Mutating a minibinder against a DUF4314 domain-containing protein

The target was a DUF4314 domain-containing protein from Bacillaceae.

Target sequence: MTLTEAEQPTSHTVVNKKIIENIQRLYKKGLQVELLNINDKSINIPVGTKAEVVGTDDQGRIFVKLPTNRIISLHFGQDQFKLGG

Starting minibinder sequence: SNPRVARLVRRMRAVPPYMVAVVLLADSDKEKFSEKEIREAAEQAKRRVANEPHLVLFIDDYLSELN

Co-folded model of the target and the binder:
């Protein structure tokens, strides 16, 4: 039996669907973004690092390629980043 | 003044700017806001994030899909 009282089935779930659709429309492959503050502190990158969107998924993750060719995921509403490049 | 919209506006003001659109879309969808209510809340959301054009764009893109 799963831990269904966890964060999965909350108002966050409904948010994710509408947020995910909006993310998928806006963050197309090839789009440039500027990374400002990434919540995952193991990703130690300088503020202002430019990255290129390589895709999105149905969980609302935005995958971007760093100048080092490393691919990381961004989370809208948790990570700070902006369009531009 | 619509009290549902006012409550949502207060929640949006309580979070950092980069979370405003998430709160707007989540709560308006969960509570089944009418298009009029969504647009009213979104105007306040855009004022909250006015100096961050990418956040304004995110909200405007959502609004364009309502029609």
């Amino acid at each position: 039996m799963t831990l269904t009282e966890a964060e999965q089935p909350t108002s966050h779930t409904v948010v994710n669907k509408k947020i995910i659709e909006n993310i998928q429309r806006l963050y197309k492959k090839g789009l440039q973004v500027e990374l400002l503050n990434i919540n995952d502190k193991s990703i130690n990158i300088p503020v202002g690092t430019k990255a290129e969107v390589v895709g999105t998924d149905d969980q609302g993750r935005i995958f971007v390629k760093l100048p080092t060719n490393r691919i990381i995921s961004l989370h809208f509403g948790q990570d700070q980043f902006k369009l531009g490049g | 003044s619509n009290p549902r919209v006012a409550r949502l506006v207060r929640r949006m003001r309580a979070v950092p700017p980069y979370m405003v659109a998430v709160v707007l879309l989540a709560d308006s969808d969960k509570e089944k806001f009418s298009e009029k209510e969504i647009r009213e809340a979104a105007e306040q959301a855009k004022r909250r994030v006015a100096n961050e054009p990418h956040l304004v764009l995110f909200i405007d893109d959502y609004l364009s899909e309502l029609n």

Nothing was tested at the bench, so all structures and effects on binding described here are computed predictions.

The first trial was D61N, in the binder's fourth helix, where the aspartate formed a salt bridge with target R25 and lay against target L26. The mutation was predicted to weaken binding. The variant could not be placed reliably on the target, so its contacts were unknown. Asparagine keeps the shape of aspartate without the charge, and in this background the lost pairing with the arginine may have mattered.

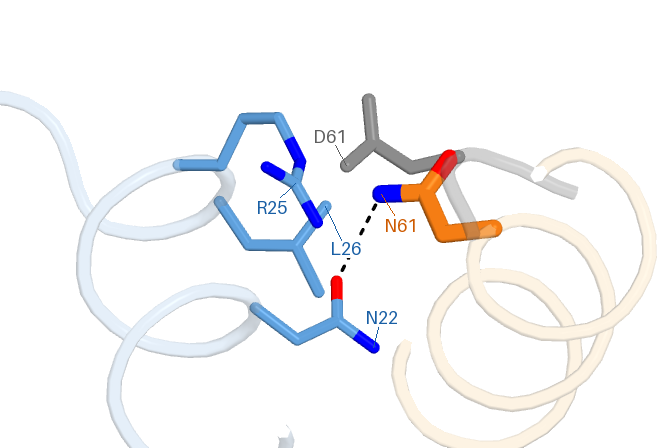
Binder D61N near target N22, R25 and L26, with the old side chain in gray, the new one in orange and target residues in blue. Only one of the repeated predictions is pictured each time, with dashes for its possible hydrogen bonds; some don't hold up in repeat predictions, and the text doesn't count them.

Trial 2 combined V22T/D29E/L57I/Y62N. In the binder's second helix, V22 rested on target I19 and F76, and D29 made a salt bridge with target K18. In the fourth, L57 grazed target L83, while Y62 leaned on target K18 and shared a backbone hydrogen bond with target N22. The combination was computed to be unfavorable, and no dependable binding mode emerged. A hydroxyl beside hydrophobic residues or the loss of the tyrosine ring could have been responsible, but no single mutation could be blamed.

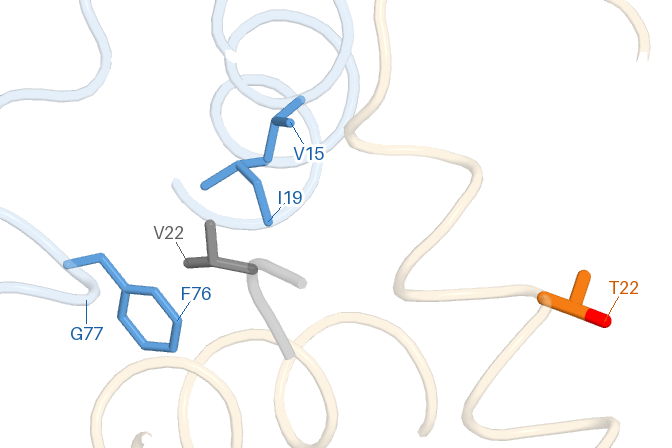
Binder V22T, superposed on the parent's pose, with target V15, I19, F76 and G77.

Next came A26F, at a second-helix alanine that had no persistent contact with the target. The prediction was for diminished binding, with the binder's position left uncertain. No lost contact accounted for this, though a phenyl ring may simply have needed more room than the site offered.

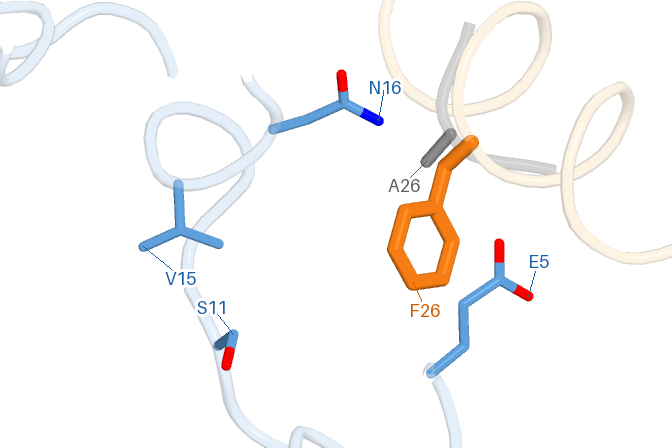
Binder A26F with target E5, S11, V15 and N16.

Trial 4, F58L, replaced a fourth-helix ring that sat among target N22, I23, L26 and F76; the residue also shared a backbone hydrogen bond with that asparagine. This substitution was predicted to weaken binding. The modelled complex was too uncertain to read. Leucine is hydrophobic too, so the site probably depended on the particular size and flat shape of phenylalanine.

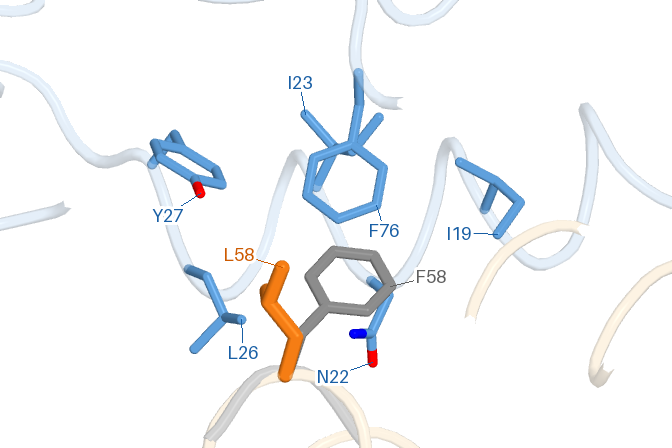
Binder F58L, overlaid on the parent's pose, with target I19, N22, I23, L26, Y27 and F76.

In trial 5, Y18L changed the second-helix tyrosine that lay along target G77, Q78 and Q80. Leucine here was computed to be unfavorable and gave no trustworthy placement. A broad ring with a polar tip plausibly suited this largely polar stretch of the target better than a shorter aliphatic group did.

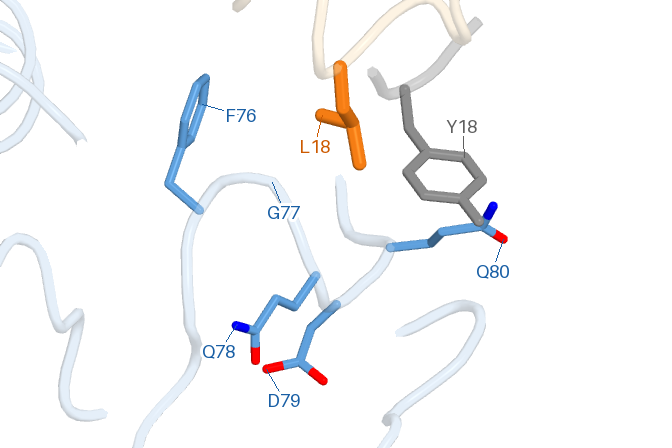
Binder Y18L with target F76, G77, Q78, D79 and Q80.

Trial 6 made M19S at the neighboring binder position, where methionine only brushed target G77. The change was predicted to boost binding, and the variant became the parent sequence. The serine formed a hydrogen bond to the backbone of target G77. Glycine leaves its backbone accessible, so a short hydroxyl-bearing side chain likely gained a specific interaction where the long, flexible methionine had offered little.

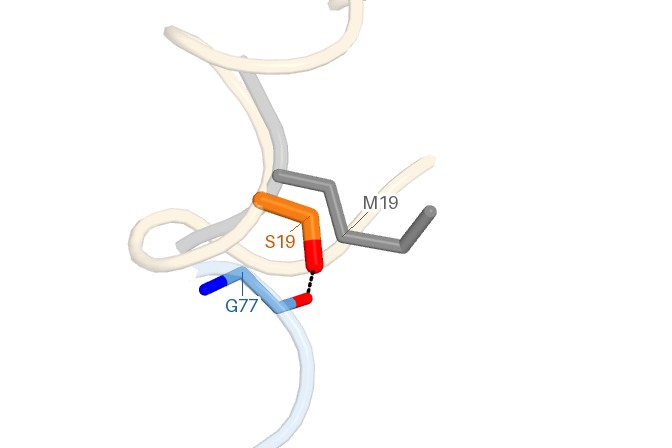
Binder M19S beside target G77.

Trial 7 was L25V, further along the second helix, where leucine contacted target I19. Binding was predicted to strengthen, and V25 was carried forward. The valine touched both K18 and I19 of the target. Elsewhere, binder F58 gained contact with target I19, while binder Y62 lost its backbone hydrogen bond with target N22. The shorter side chain may have let the binder settle more snugly around the isoleucine.

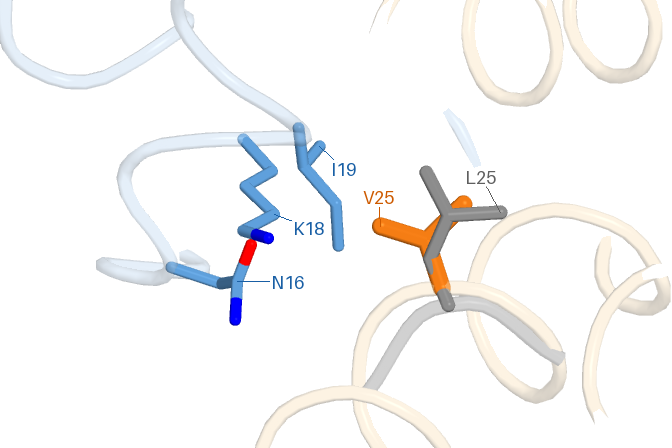
Binder L25V with target N16, K18 and I19.

In trial 8, H54L replaced a fourth-helix histidine that hydrogen-bonded to the backbone of target F81 and rested against target K82 and L83. It was computed to be strongly unfavorable. No convincing complex was obtained. Leucine cannot make that side-chain hydrogen bond, and in this parent sequence nothing seems to have compensated for the loss.

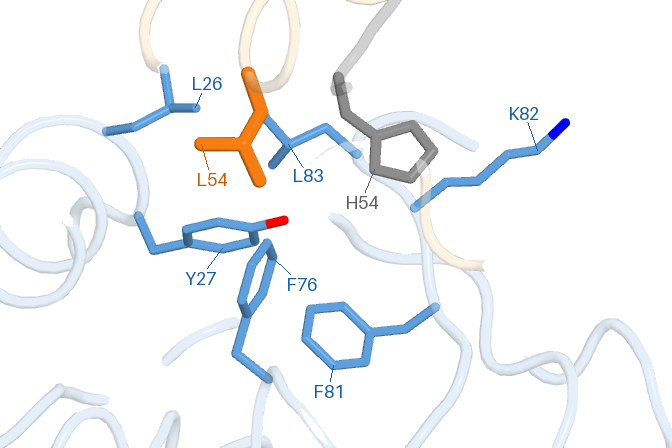
Binder H54L with target L26, Y27, F76, F81, K82 and L83.

Trial 9 introduced A42G in the binder's third helix, at a residue with no lasting target contact. A large drop in binding was predicted, and the docking became uncertain. The interface offered no explanation. Glycine makes a helix more flexible and removes a methyl group, so the cost may have come through the binder's own fold.

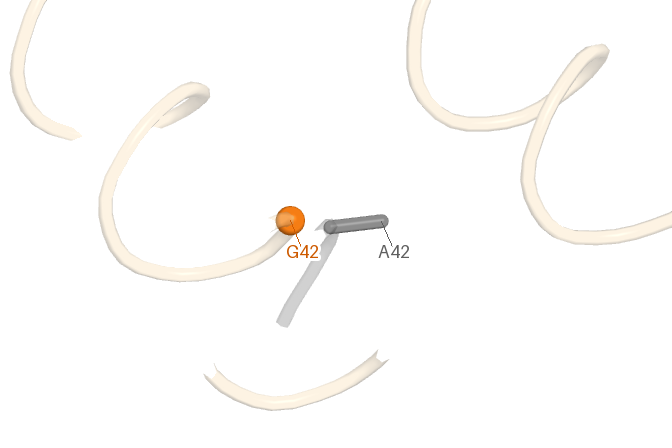
Binder A42G, with no target residue close enough to be drawn.

A21P, in trial 10, altered a second-helix alanine that made only glancing contact with target F76. Proline was predicted to diminish binding sharply, leaving no well-defined arrangement of the two chains. It lacks the amide hydrogen needed for helical hydrogen bonding, and it probably distorted the helix that presented binder Y18, S19, V22 and V25.

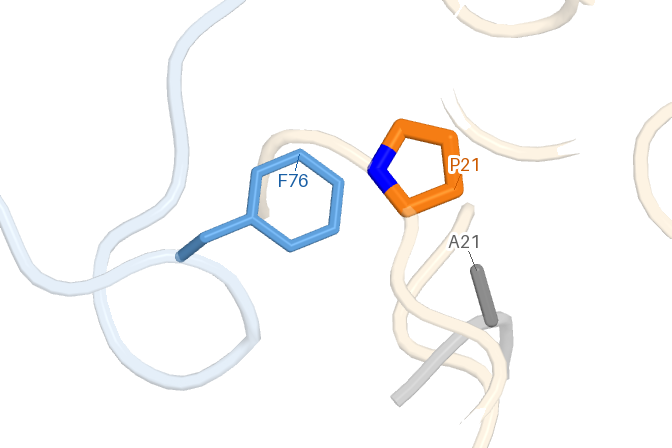
Binder A21P, superposed on the parent's pose, with target F76.

Trial 11 returned to binder position 26 with A26L. In the current parent sequence, the alanine lightly touched target N16 and I19. The mutation was computed to be highly unfavorable, and the variant's contacts could not be established. Taken with the earlier phenylalanine, this suggested a tight spot where added hydrophobic bulk crowded its neighbors.

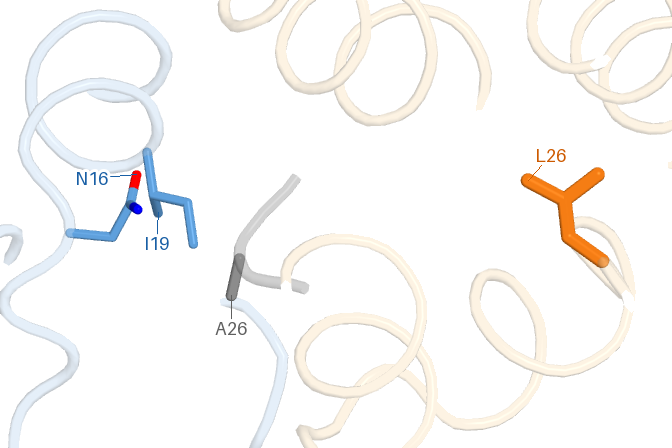
Binder A26L, overlaid on the parent's pose, with target N16 and I19.

Trial 12 combined K36R/Q44H/H54L/D61N. Binder K36 and Q44, in the third helix, had no regular contact with the target. Binder H54 still bonded to the backbone of target F81 and touched target K82 and L83, while binder D61 lay against target N22 and L26 and paired with target R25. Together the mutations were predicted to strengthen binding, and all four entered the parent sequence.

Binder R36 and H44 likewise made no consistent target contact. Binder L54 nestled against target Y27 and L83, and binder N61 hydrogen-bonded to target N22. Binder L57 gained contact with target L26, while binder V25 and E65 lost theirs with target K18 and R25, respectively. H54L alone had been computed to be strongly unfavorable in the same parent, and D61N unfavorable in the starting design, so context evidently mattered. Perhaps giving up both polar anchors let the fourth helix shift into a position that suited leucine and asparagine, although a contribution from the third-helix mutations could not be excluded.

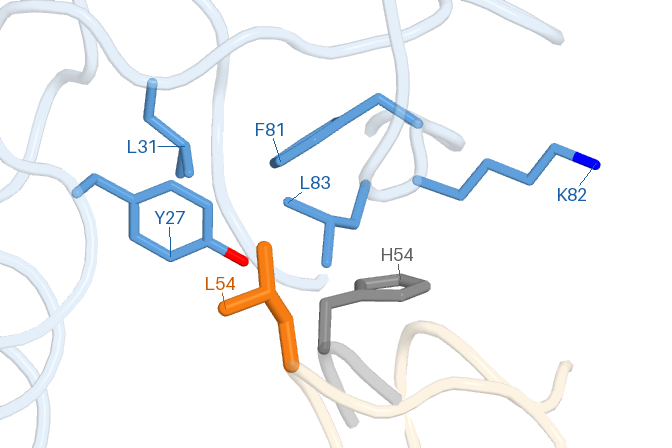
Binder H54L with target Y27, L31, F81, K82 and L83.

In trial 13, F58Y added a hydroxyl to the binder ring now surrounded by target I19, N22, I23, L26 and F76, at the residue sharing a backbone hydrogen bond with that asparagine. Binding was predicted to weaken greatly. The binder had no reliable placement. Burying a hydroxyl without a partner is costly, and together with the leucine result this pointed to a hydrophobic pocket closely matched to phenylalanine.

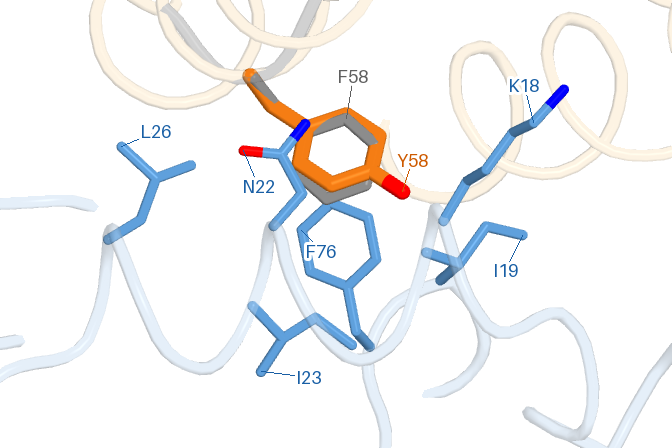
Binder F58Y, superposed on the parent's pose, with target K18, I19, N22, I23, L26 and F76.

Trial 14 was K30G, at a second-helix lysine that did not steadily engage the target. It was computed to be favorable and was kept. The glycine made no persistent contact either, but binder Y62 now lay against target K18, and binder F58 lost contact with target I23. These shifts did not clearly explain the result. Glycine may have eased the backbone near the end of the helix, or removing a positive charge may have helped binder D29 pair with target K18.

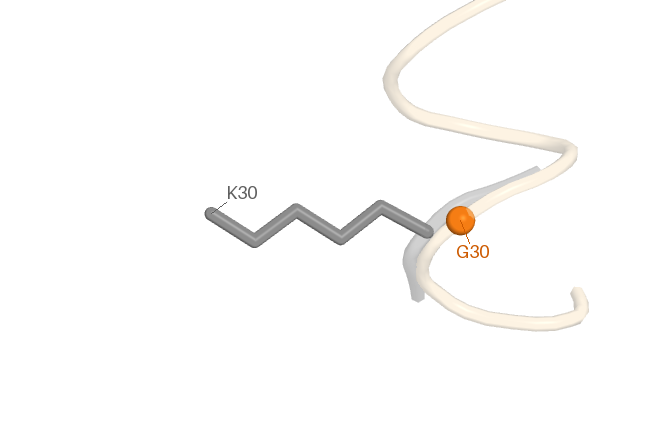
Binder K30G, with no target residue near enough to be shown.

Trial 15 made Y18F/D29N/L54R/N61D. Binder Y18 covered target Q78, D79 and Q80, and binder D29 hydrogen-bonded to target N16 while forming its salt bridge with target K18. Binder L54 touched target Y27 and L83, and binder N61 was bonded to target N22. The set was predicted to diminish binding severely, and it yielded no credible binding mode. It removed a hydroxyl and a salt bridge, put a charge at a hydrophobic contact and restored the aspartate at position 61, but the individual costs could not be separated.

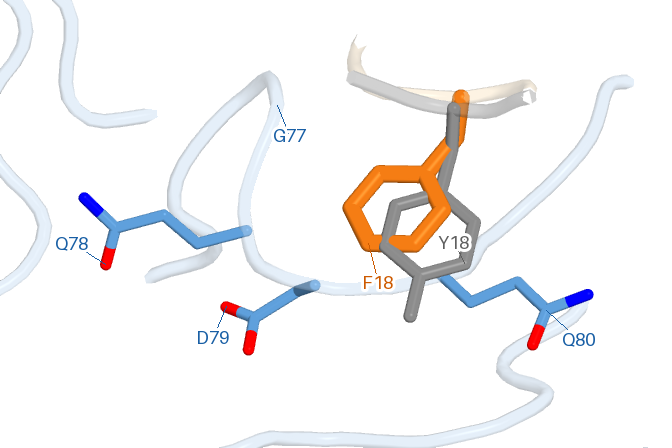
Binder Y18F, overlaid on the parent's pose, with target G77, Q78, D79 and Q80.

In trial 16, E35K reversed the charge of a third-helix residue that had no sustained target contact. Predicted binding was essentially unchanged, and the parent sequence kept its glutamate. The lysine also stayed clear of the target, which probably explained why the charge mattered so little.

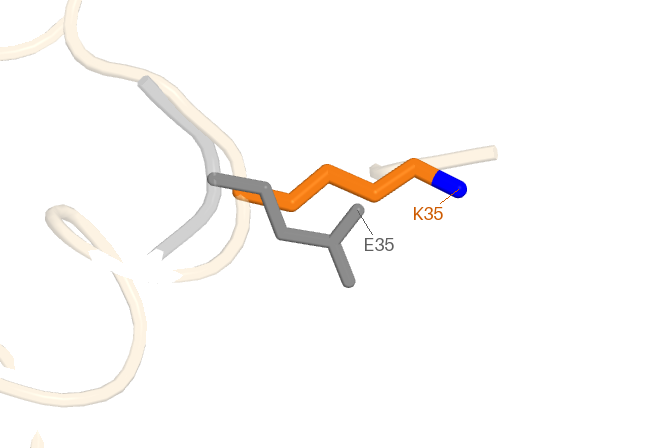
Binder E35K, with no target residue within drawing distance.

The best design overall was the one from trial 14, carrying M19S/L25V/K30G/K36R/Q44H/H54L/D61N. It was predicted to bind far more strongly than the starting design, and its interface was modelled with confidence.

Final minibinder sequence: SNPRVARLVRRMRAVPPYSVAVVLVADSDGEKFSEREIREAAEHAKRRVANEPLLVLFIDNYLSELN

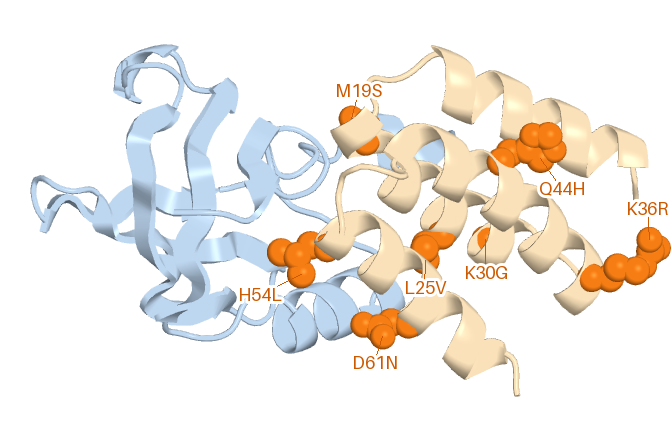
The whole final complex, with the target in pale blue, the binder in pale orange and side chains that differ from the start as orange spheres.

For this target, the predictions favor a hydrophobic center presented by the binder's second and fourth helices. They favor phenylalanine at binder position 58, against target I19, N22, L26 and F76, over either leucine or tyrosine. Around it, the final model has aliphatic side chains: binder V22 and L55 on target F76, binder L57 on target L26, and binder V25, preferred to leucine, on target I19. Binder L54, against target Y27 and L83, was favored only when introduced with N61, R36 and H44, so these are best treated as a set.

At the rim, the predictions favor tyrosine at binder position 18 along target Q78 to Q80, and serine at 19 to reach the backbone of target G77. Binder D29 and Y62 attend to target K18, and binder N61 bonds to target N22, though the separate value of each was not isolated. Away from direct contact, glycine was favored at binder position 30, and either charge was tolerated at 35. The predictions argue against bulk at binder position 26, proline at 21 and glycine at 42.